The starting design was a 66-residue minibinder modelled against a helix-turn-helix type 11 domain-containing protein, with its first strand lying antiparallel to a strand of the target.

Target sequence: MFLPVNEKQFGFWKMRRTGMTNISIANLLGITRQGVSQALRAMDEKIESSLREMAQSNKIQIEKIDVEKGVLFGRSVPFQTNAYVFVSEKHGMQVWYEHDGDCGSCDEYTKCIEFIWDFASELGIKIEKTADPTKMAEELLAKIRGLSG

Starting binder sequence: RKKKEFLIIQYIQYEDDDDIVYVPVVALSDASSLIGVDDNGEIELIIIRRDKNGNITSKWKKVKIR

Predicted starting complex, target first:
């Protein structure tokens, strides 16, 4: 568990993240809609605080926060590049930095593919699984931005 | 021929007494073009500590990227 908080509240947050409504969550768990709403509000505050703290500690200028998806979009001051903070259920807090690479080497991106694929699954977003993690990440980020607007 | 790539840092957390500590782990296999890699193949990343009162402290830690 990468957050020190109430596991029940995190569970409700994860369900909503995949597209479930408060009514659907309440019916599934046999509890009131008000109870779901209160738990989500409490968890949203913790998620936002964690995203902001990670960004500030890493000197990332915040552009946008999507608390429902657990995604922060920003700009890394030290690296002068786009940066992203993600809340992954499976992999914990992640910071992604864009950078210009040189295509002269064999890739060893199996772990990156795993991180991107798993996060897409957690969000309920379909992406094409390929051997190119940059293309996967770009597709995922574009879809996240489209759904956040 | 430049290609956009991503450096991915996973933050694992653990409890240390009443504090929560976030430690960075680099998952990128090749970040030779990333500014800040030193002669030992290390980059400085942030460790974050949150105490029981919610106070945040942080410090830089050198992390091997290969």

Binder residues Lys3, Glu5, Leu7, Ile9 and Tyr11 formed backbone hydrogen bonds along the target strand from Gly101 to Met93. On one face of this shared sheet, the binder's Phe6 and Ile8 met a hydrophobic surface around target Trp96. On the other, its later strands and loops covered target Phe79 and the helix bearing Glu53 to Asn58. All structures and effects on binding described here came from calculation, and none was measured experimentally. Each mutant was made from, and compared with, the best design so far, termed the baseline.

The first mutant changed binder arginine 1 to lysine and leucine 28 to glycine, and it underperformed in silico. Arg1 had only grazed target Gly101 and Cys103, as Leu28 had target Tyr109. The mutant could not be placed reliably, and such marginal contacts did not explain the decline.

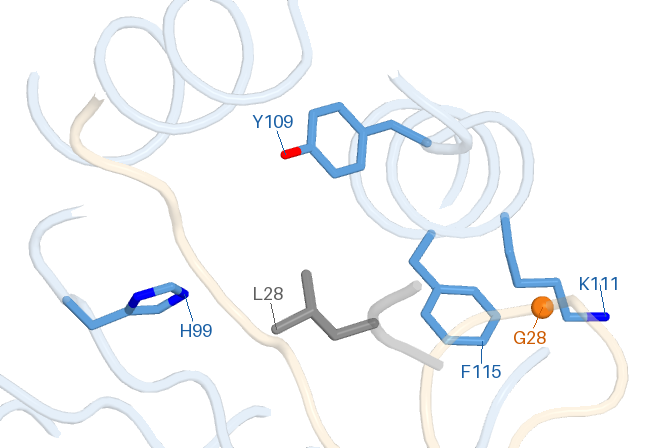
Leucine 28 to glycine is overlaid on the baseline pose, with the old side chain gray, the new residue orange, and target His99, Tyr109, Lys111 and Phe115 blue. Throughout, dashed lines are the polar contacts of just the one model drawn; a bond that most other predictions lack is treated as absent in the text.

Changing serine 33 to glycine was predicted to be very harmful. Ser33 had hydrogen-bonded to target His99 and the backbone of target Asp100, and no dependable pose emerged without it. Glycine lacks the hydroxyl and adds flexibility, so it may have unfastened this loop.

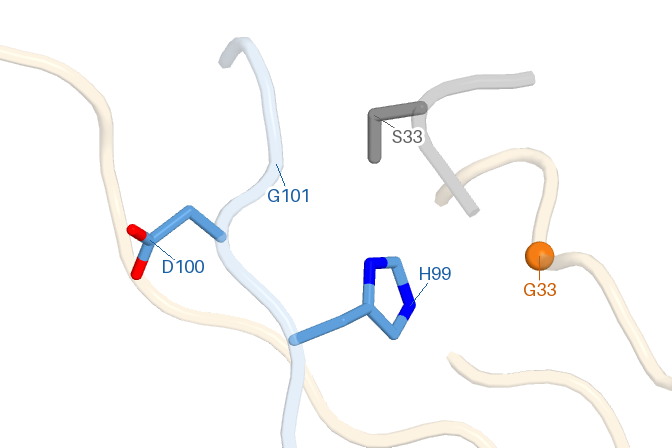
Serine 33 to glycine is overlaid on the baseline pose beside target His99, Asp100 and Gly101.

The replacement of isoleucine 46 with tyrosine was computed to be strongly unfavorable. Ile46, in the third strand, had rested against Ser57 and Asn58 of the target helix. The mutant's placement was uncertain, but a long aromatic side chain plausibly did not fit so close to the helix.

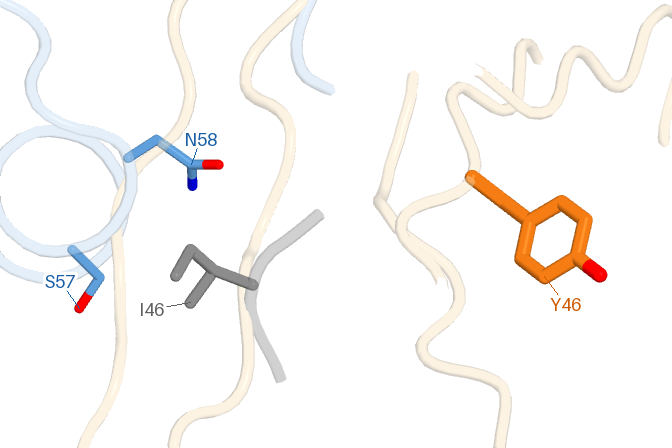
Isoleucine 46 to tyrosine is superimposed on the baseline pose near target Ser57 and Asn58.

A mutant combining lysine 4 to histidine with serine 33 to arginine underperformed in silico. Lys4 had formed a salt bridge with target Glu138, which a shorter, mostly neutral histidine would struggle to keep. Arginine was also unlikely to reproduce the short-range hydrogen bonds of Ser33. No reliable complex was obtained, and the two effects could not be separated.

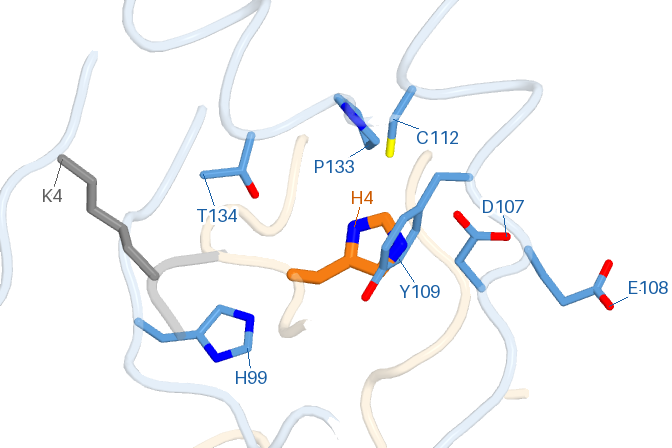
Lysine 4 to histidine is overlaid on the baseline pose, with target His99, Glu108, Pro133 and Thr134 among the residues drawn.

Valine 23 to alanine was predicted to be harmful. Val23 had no lasting contact with the target, so the interface did not explain why the pose became uncertain. Valine favors strands more than alanine does and may have supported the binder's own second strand.

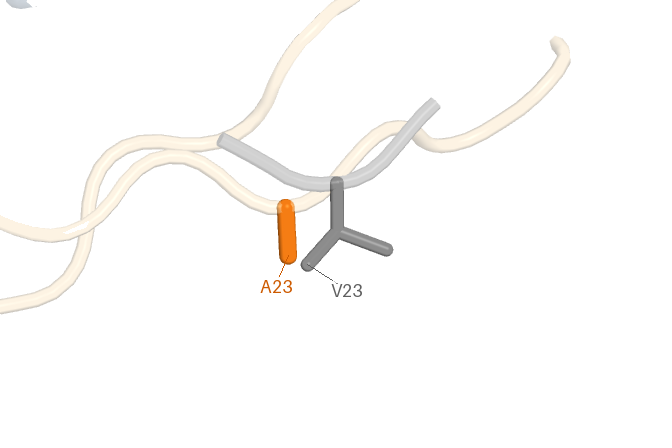
Valine 23 to alanine is shown with no target residue near enough to draw.

Together, phenylalanine 6 to isoleucine and isoleucine 8 to tyrosine were computed to be highly unfavorable. Phe6 had nestled among target Trp96, Glu98, Thr134, Ala137 and Leu141, and Ile8 against target Trp96, Cys112 and Phe115. No convincing pose remained. The pair may have underfilled the first site, crowded the second, or both.

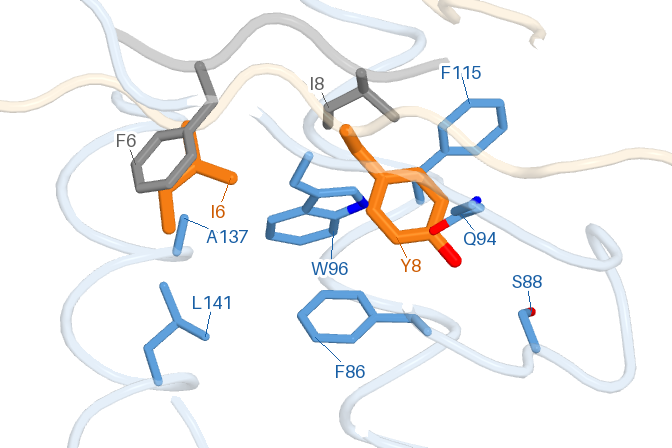
Phenylalanine 6 to isoleucine and isoleucine 8 to tyrosine are overlaid on the baseline pose near target Trp96, Phe115, Ala137 and Leu141.

With glutamine 10 changed to glutamate and leucine 34 to phenylalanine, the binder underperformed badly in silico. Gln10 had hydrogen-bonded to the backbone of target His91 and touched target Phe115, while Leu34 lay against target Phe79 and His99. The mutant's position was unresolved. Exchanging an amide donor for a negative charge could have been responsible, as could the bulkier ring.

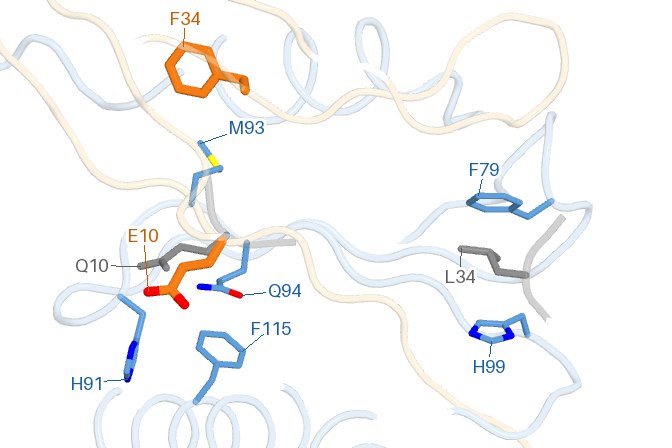
Glutamine 10 to glutamate and leucine 34 to phenylalanine are shown with target Phe79, His91, His99 and Phe115.

Lysine 2 to histidine was predicted to be helpful, and this mutant became the baseline. Lys2 had leaned on target Asp100, whereas His2 only brushed Asp100 and neighboring Gly101. The benefit may have been indirect: binder Glu5 gained a hydrogen bond to the backbone of target Cys103, and binder Asp30 and Ala31 engaged target His99. Meanwhile, Ile43 lost contact with target Phe79, and Ile46 with target Ser57.

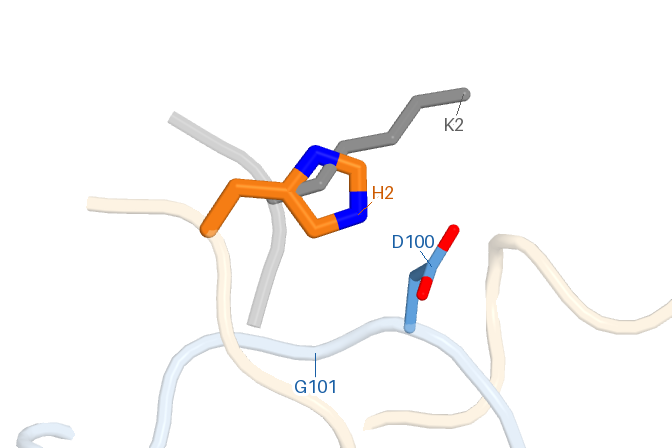
Lysine 2 to histidine is shown beside target Asp100 and Gly101.

Pairing tyrosine 11 to tryptophan with leucine 28 to phenylalanine was computed to be very unfavorable. Tyr11 had covered target Met54, Met93 and Val95 and hydrogen-bonded to target Asn58, while Leu28 in this baseline touched target Glu108. The mutant could not be positioned with confidence. Either larger ring might have fitted poorly, and tryptophan also lacks tyrosine's hydroxyl.

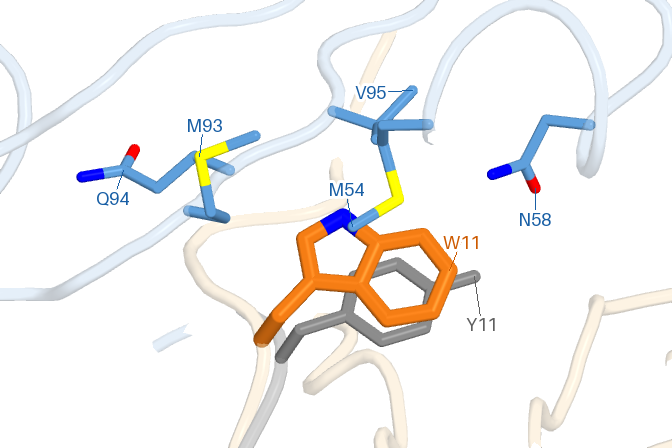
Tyrosine 11 to tryptophan is superimposed on the baseline pose among target Met54, Asn58, Met93 and Val95.

On its own, leucine 28 to glycine was predicted to be severely harmful. It removed the side chain resting on target Glu108 and left no trustworthy pose. In this baseline, the loop apparently relied on leucine for packing or for shape.

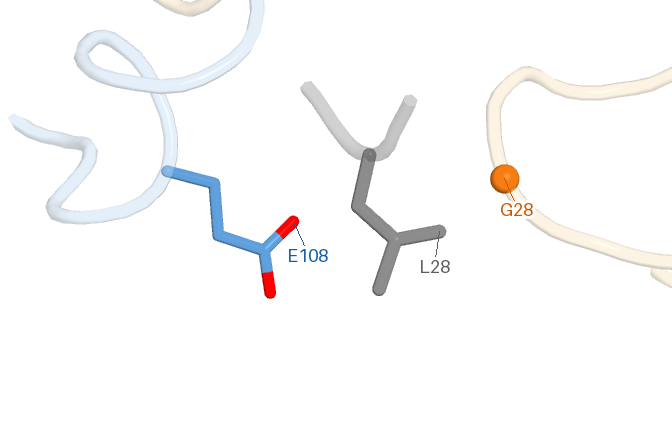
Leucine 28 to glycine is overlaid on the baseline pose next to target Glu108.

The mutant carrying arginine 1 to lysine and isoleucine 46 to proline outperformed the baseline in silico, and both replacements were kept. Lys1 gave up arginine's faint contacts with target Gly101 and Asp102, while Pro46 preserved the contact with target Asn58. Binder Ile43 and Leu45 settled onto target Phe79, and Tyr22 hydrogen-bonded to the backbone of target Phe2, although Glu5 lost its bond to target Cys103. The compact proline may have reseated the third strand, but it was not tested alone.

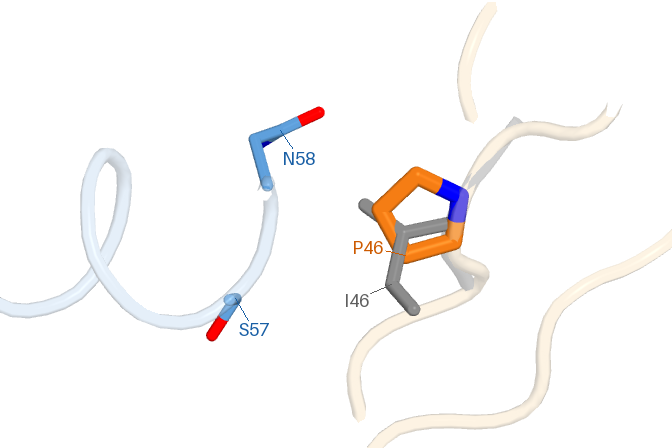
Isoleucine 46 to proline is shown against target Ser57 and Asn58.

Leucine 28 to glycine, combined with arginine 50 to lysine, was computed to be favorable, and both entered the baseline. Leu28 had by then been lying against target Cys112. Gly28 scarcely reached that residue, and binder Ile8 took up contact with it. Lys50 kept the salt bridge to target Glu53, Ser29 gained a hydrogen bond to target His99, and Lys4 lost a salt bridge to target Glu98. Given the earlier Gly28 mutants, tolerance of glycine probably depended on the surrounding sequence, perhaps Pro46 or Lys50.

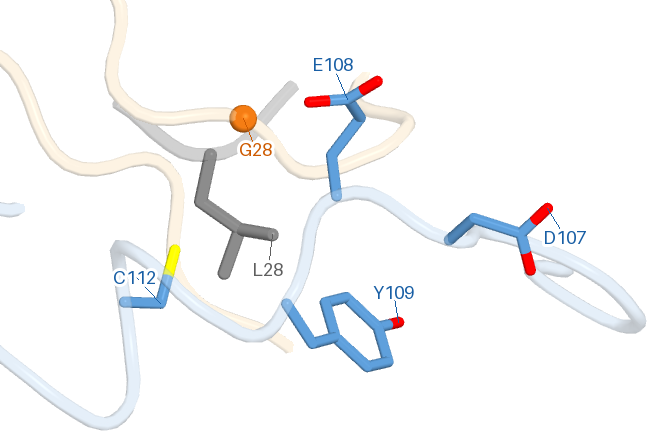
Leucine 28 to glycine is shown near target Asp107, Glu108, Tyr109 and Cys112.

Changing tyrosine 11 to threonine and arginine 66 to glutamate was predicted to be harmful. Thr11 still contacted target Met54 and Met93, adding a hydrogen bond to the latter's backbone, but no longer reached target Val95 or Asn58. The charge reversal abolished the salt bridge from Arg66 to target Glu108. Either loss could have contributed.

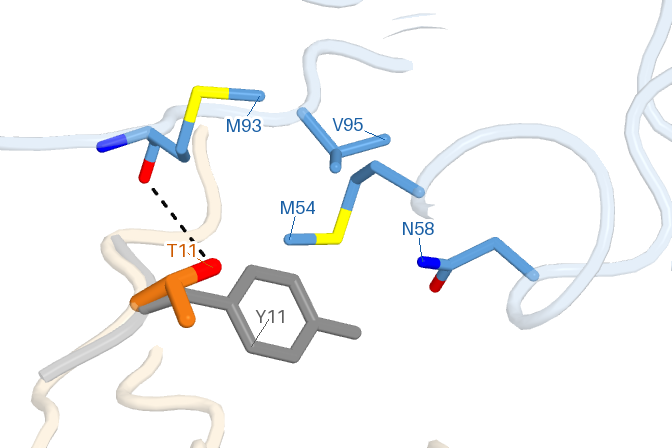
Tyrosine 11 to threonine is shown with target Met54, Asn58, Met93 and Val95.

A mutant with isoleucine 9 to glycine and aspartate 30 to serine underperformed by a wide margin in silico. Gly9 kept its backbone pairing with target Val95 but had no side chain to cover target Tyr97. Ser30 shed only glancing contacts with target His99, Asp102 and Cys106. Despite gains elsewhere, binder Gln10 and Ala27 lost touch with target Phe115, suggesting that glycine had loosened the first strand.

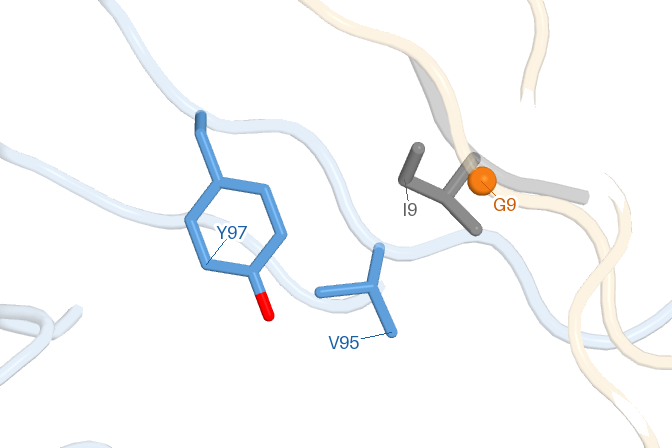
Isoleucine 9 to glycine is shown opposite target Val95 and Tyr97.

Isoleucine 35 to methionine was predicted to be harmless, but it offered no advantage and was not retained. Both hydrophobic side chains lay against target Phe79 and Gln80, so the exact shape seemed to matter little there.

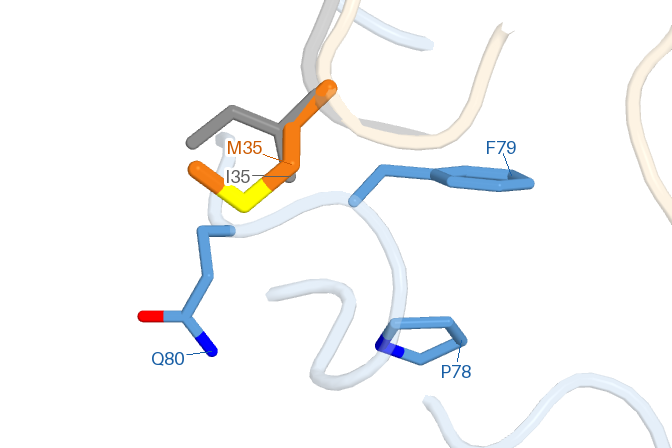
Isoleucine 35 to methionine is shown beside target Pro78, Phe79 and Gln80.

The combination of isoleucine 20 to valine and isoleucine 35 to phenylalanine was computed to be about neutral, leaving the baseline unchanged. The shorter Val20 lost contact with target Pro4, while Phe35 maintained the packing against target Phe79 and Gln80. That site apparently had room for a ring.

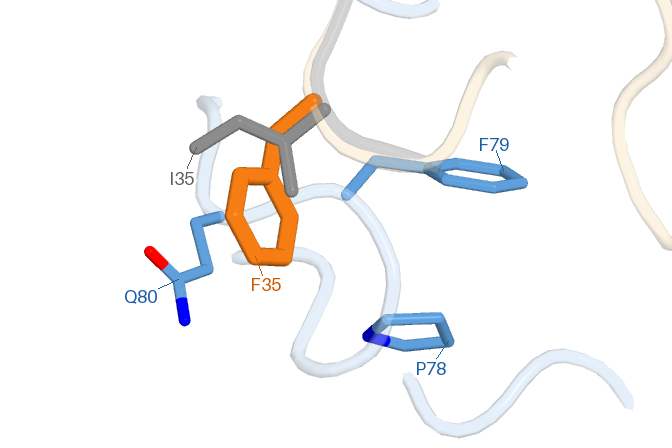
Isoleucine 35 to phenylalanine is shown beside target Pro78, Phe79 and Gln80.

Isoleucine 8 to tryptophan, made together with isoleucine 9 to glycine, was predicted to be very harmful. Trp8 stayed on target Trp96 and Cys112 and reached target Lys111, but lost target Phe115 and Ile116. Gly9 again left target Tyr97 uncovered. The surrounding losses matched those of the previous Gly9 mutant, so tryptophan's own share was unclear.

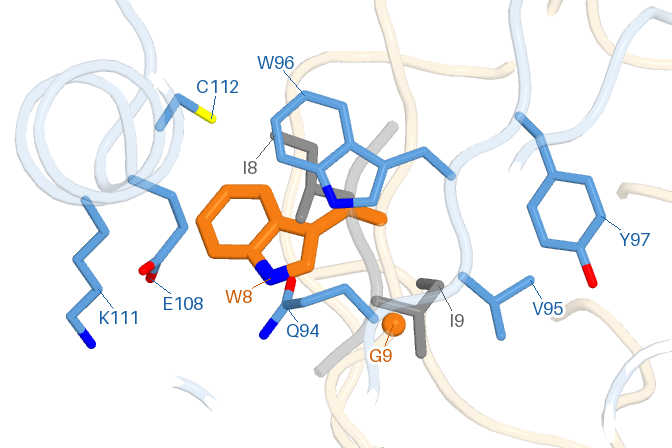
Isoleucine 8 to tryptophan and isoleucine 9 to glycine are shown with target Val95, Trp96, Tyr97, Lys111 and Cys112.

With aspartate 30 changed to serine and isoleucine 48 to valine, the binder roughly matched the baseline in silico, and neither replacement was kept. Ser30, like aspartate, only skimmed target His99 and Cys106. Val48 held target Ser57 but lost target Met54. The apparent tolerance of Ser30 pointed to Gly9 as the likelier liability when those two were paired.

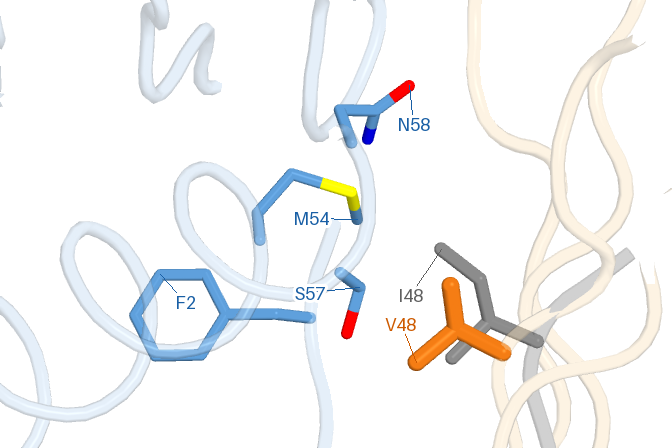
Isoleucine 48 to valine is shown near target Phe2, Met54, Ser57 and Asn58.

The best design of the series carried arginine 1 to lysine, lysine 2 to histidine, leucine 28 to glycine, isoleucine 46 to proline and arginine 50 to lysine. It far outperformed the starting design in silico, and its interface was predicted with confidence.

Final binder sequence: KHKKEFLIIQYIQYEDDDDIVYVPVVAGSDASSLIGVDDNGEIELPIIRKDKNGNITSKWKKVKIR

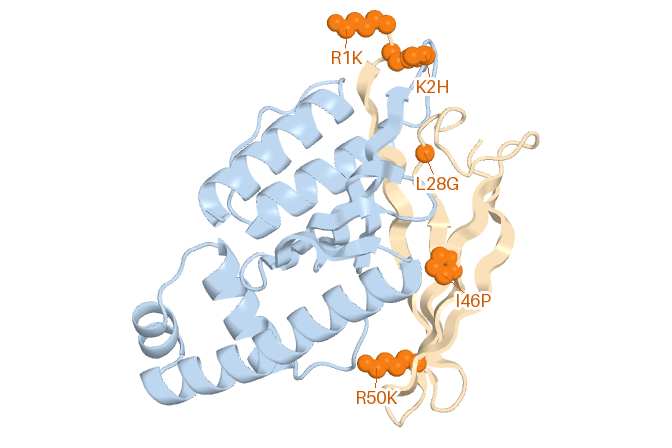
The whole final complex is shown with the target pale blue, the binder pale orange and the side chains that differ from the start as orange spheres.

Overall, the predictions favored a binder strand paired with target Met93 to Gly101 and carrying well-fitted side chains on both faces. These were phenylalanine at binder position 6 and isoleucine at 8 around target Trp96, isoleucine at 9 over target Tyr97, and tyrosine at 11 to combine packing with a hydrogen bond to target Asn58. Glutamine at 10 and leucine at 34 also belonged to the preferred set, although the evidence for all these positions came from paired replacements.

Around that strand, the models favored a small hydrogen-bonding side chain at binder position 33, a compact residue at 46, histidine at 2 and valine at 23. Positive charges at 4, 50 and 66 complemented target Glu138, Glu53 and Glu108, respectively, and binder position 35 accepted several hydrophobic shapes. The predictions argued against glycine at 9 or 33, tyrosine at 46 and, less conclusively, added aromatic bulk at 8, 11 or 34. Glycine at 28 was acceptable in only one of the sequence backgrounds examined, so it would need reassessing in any other.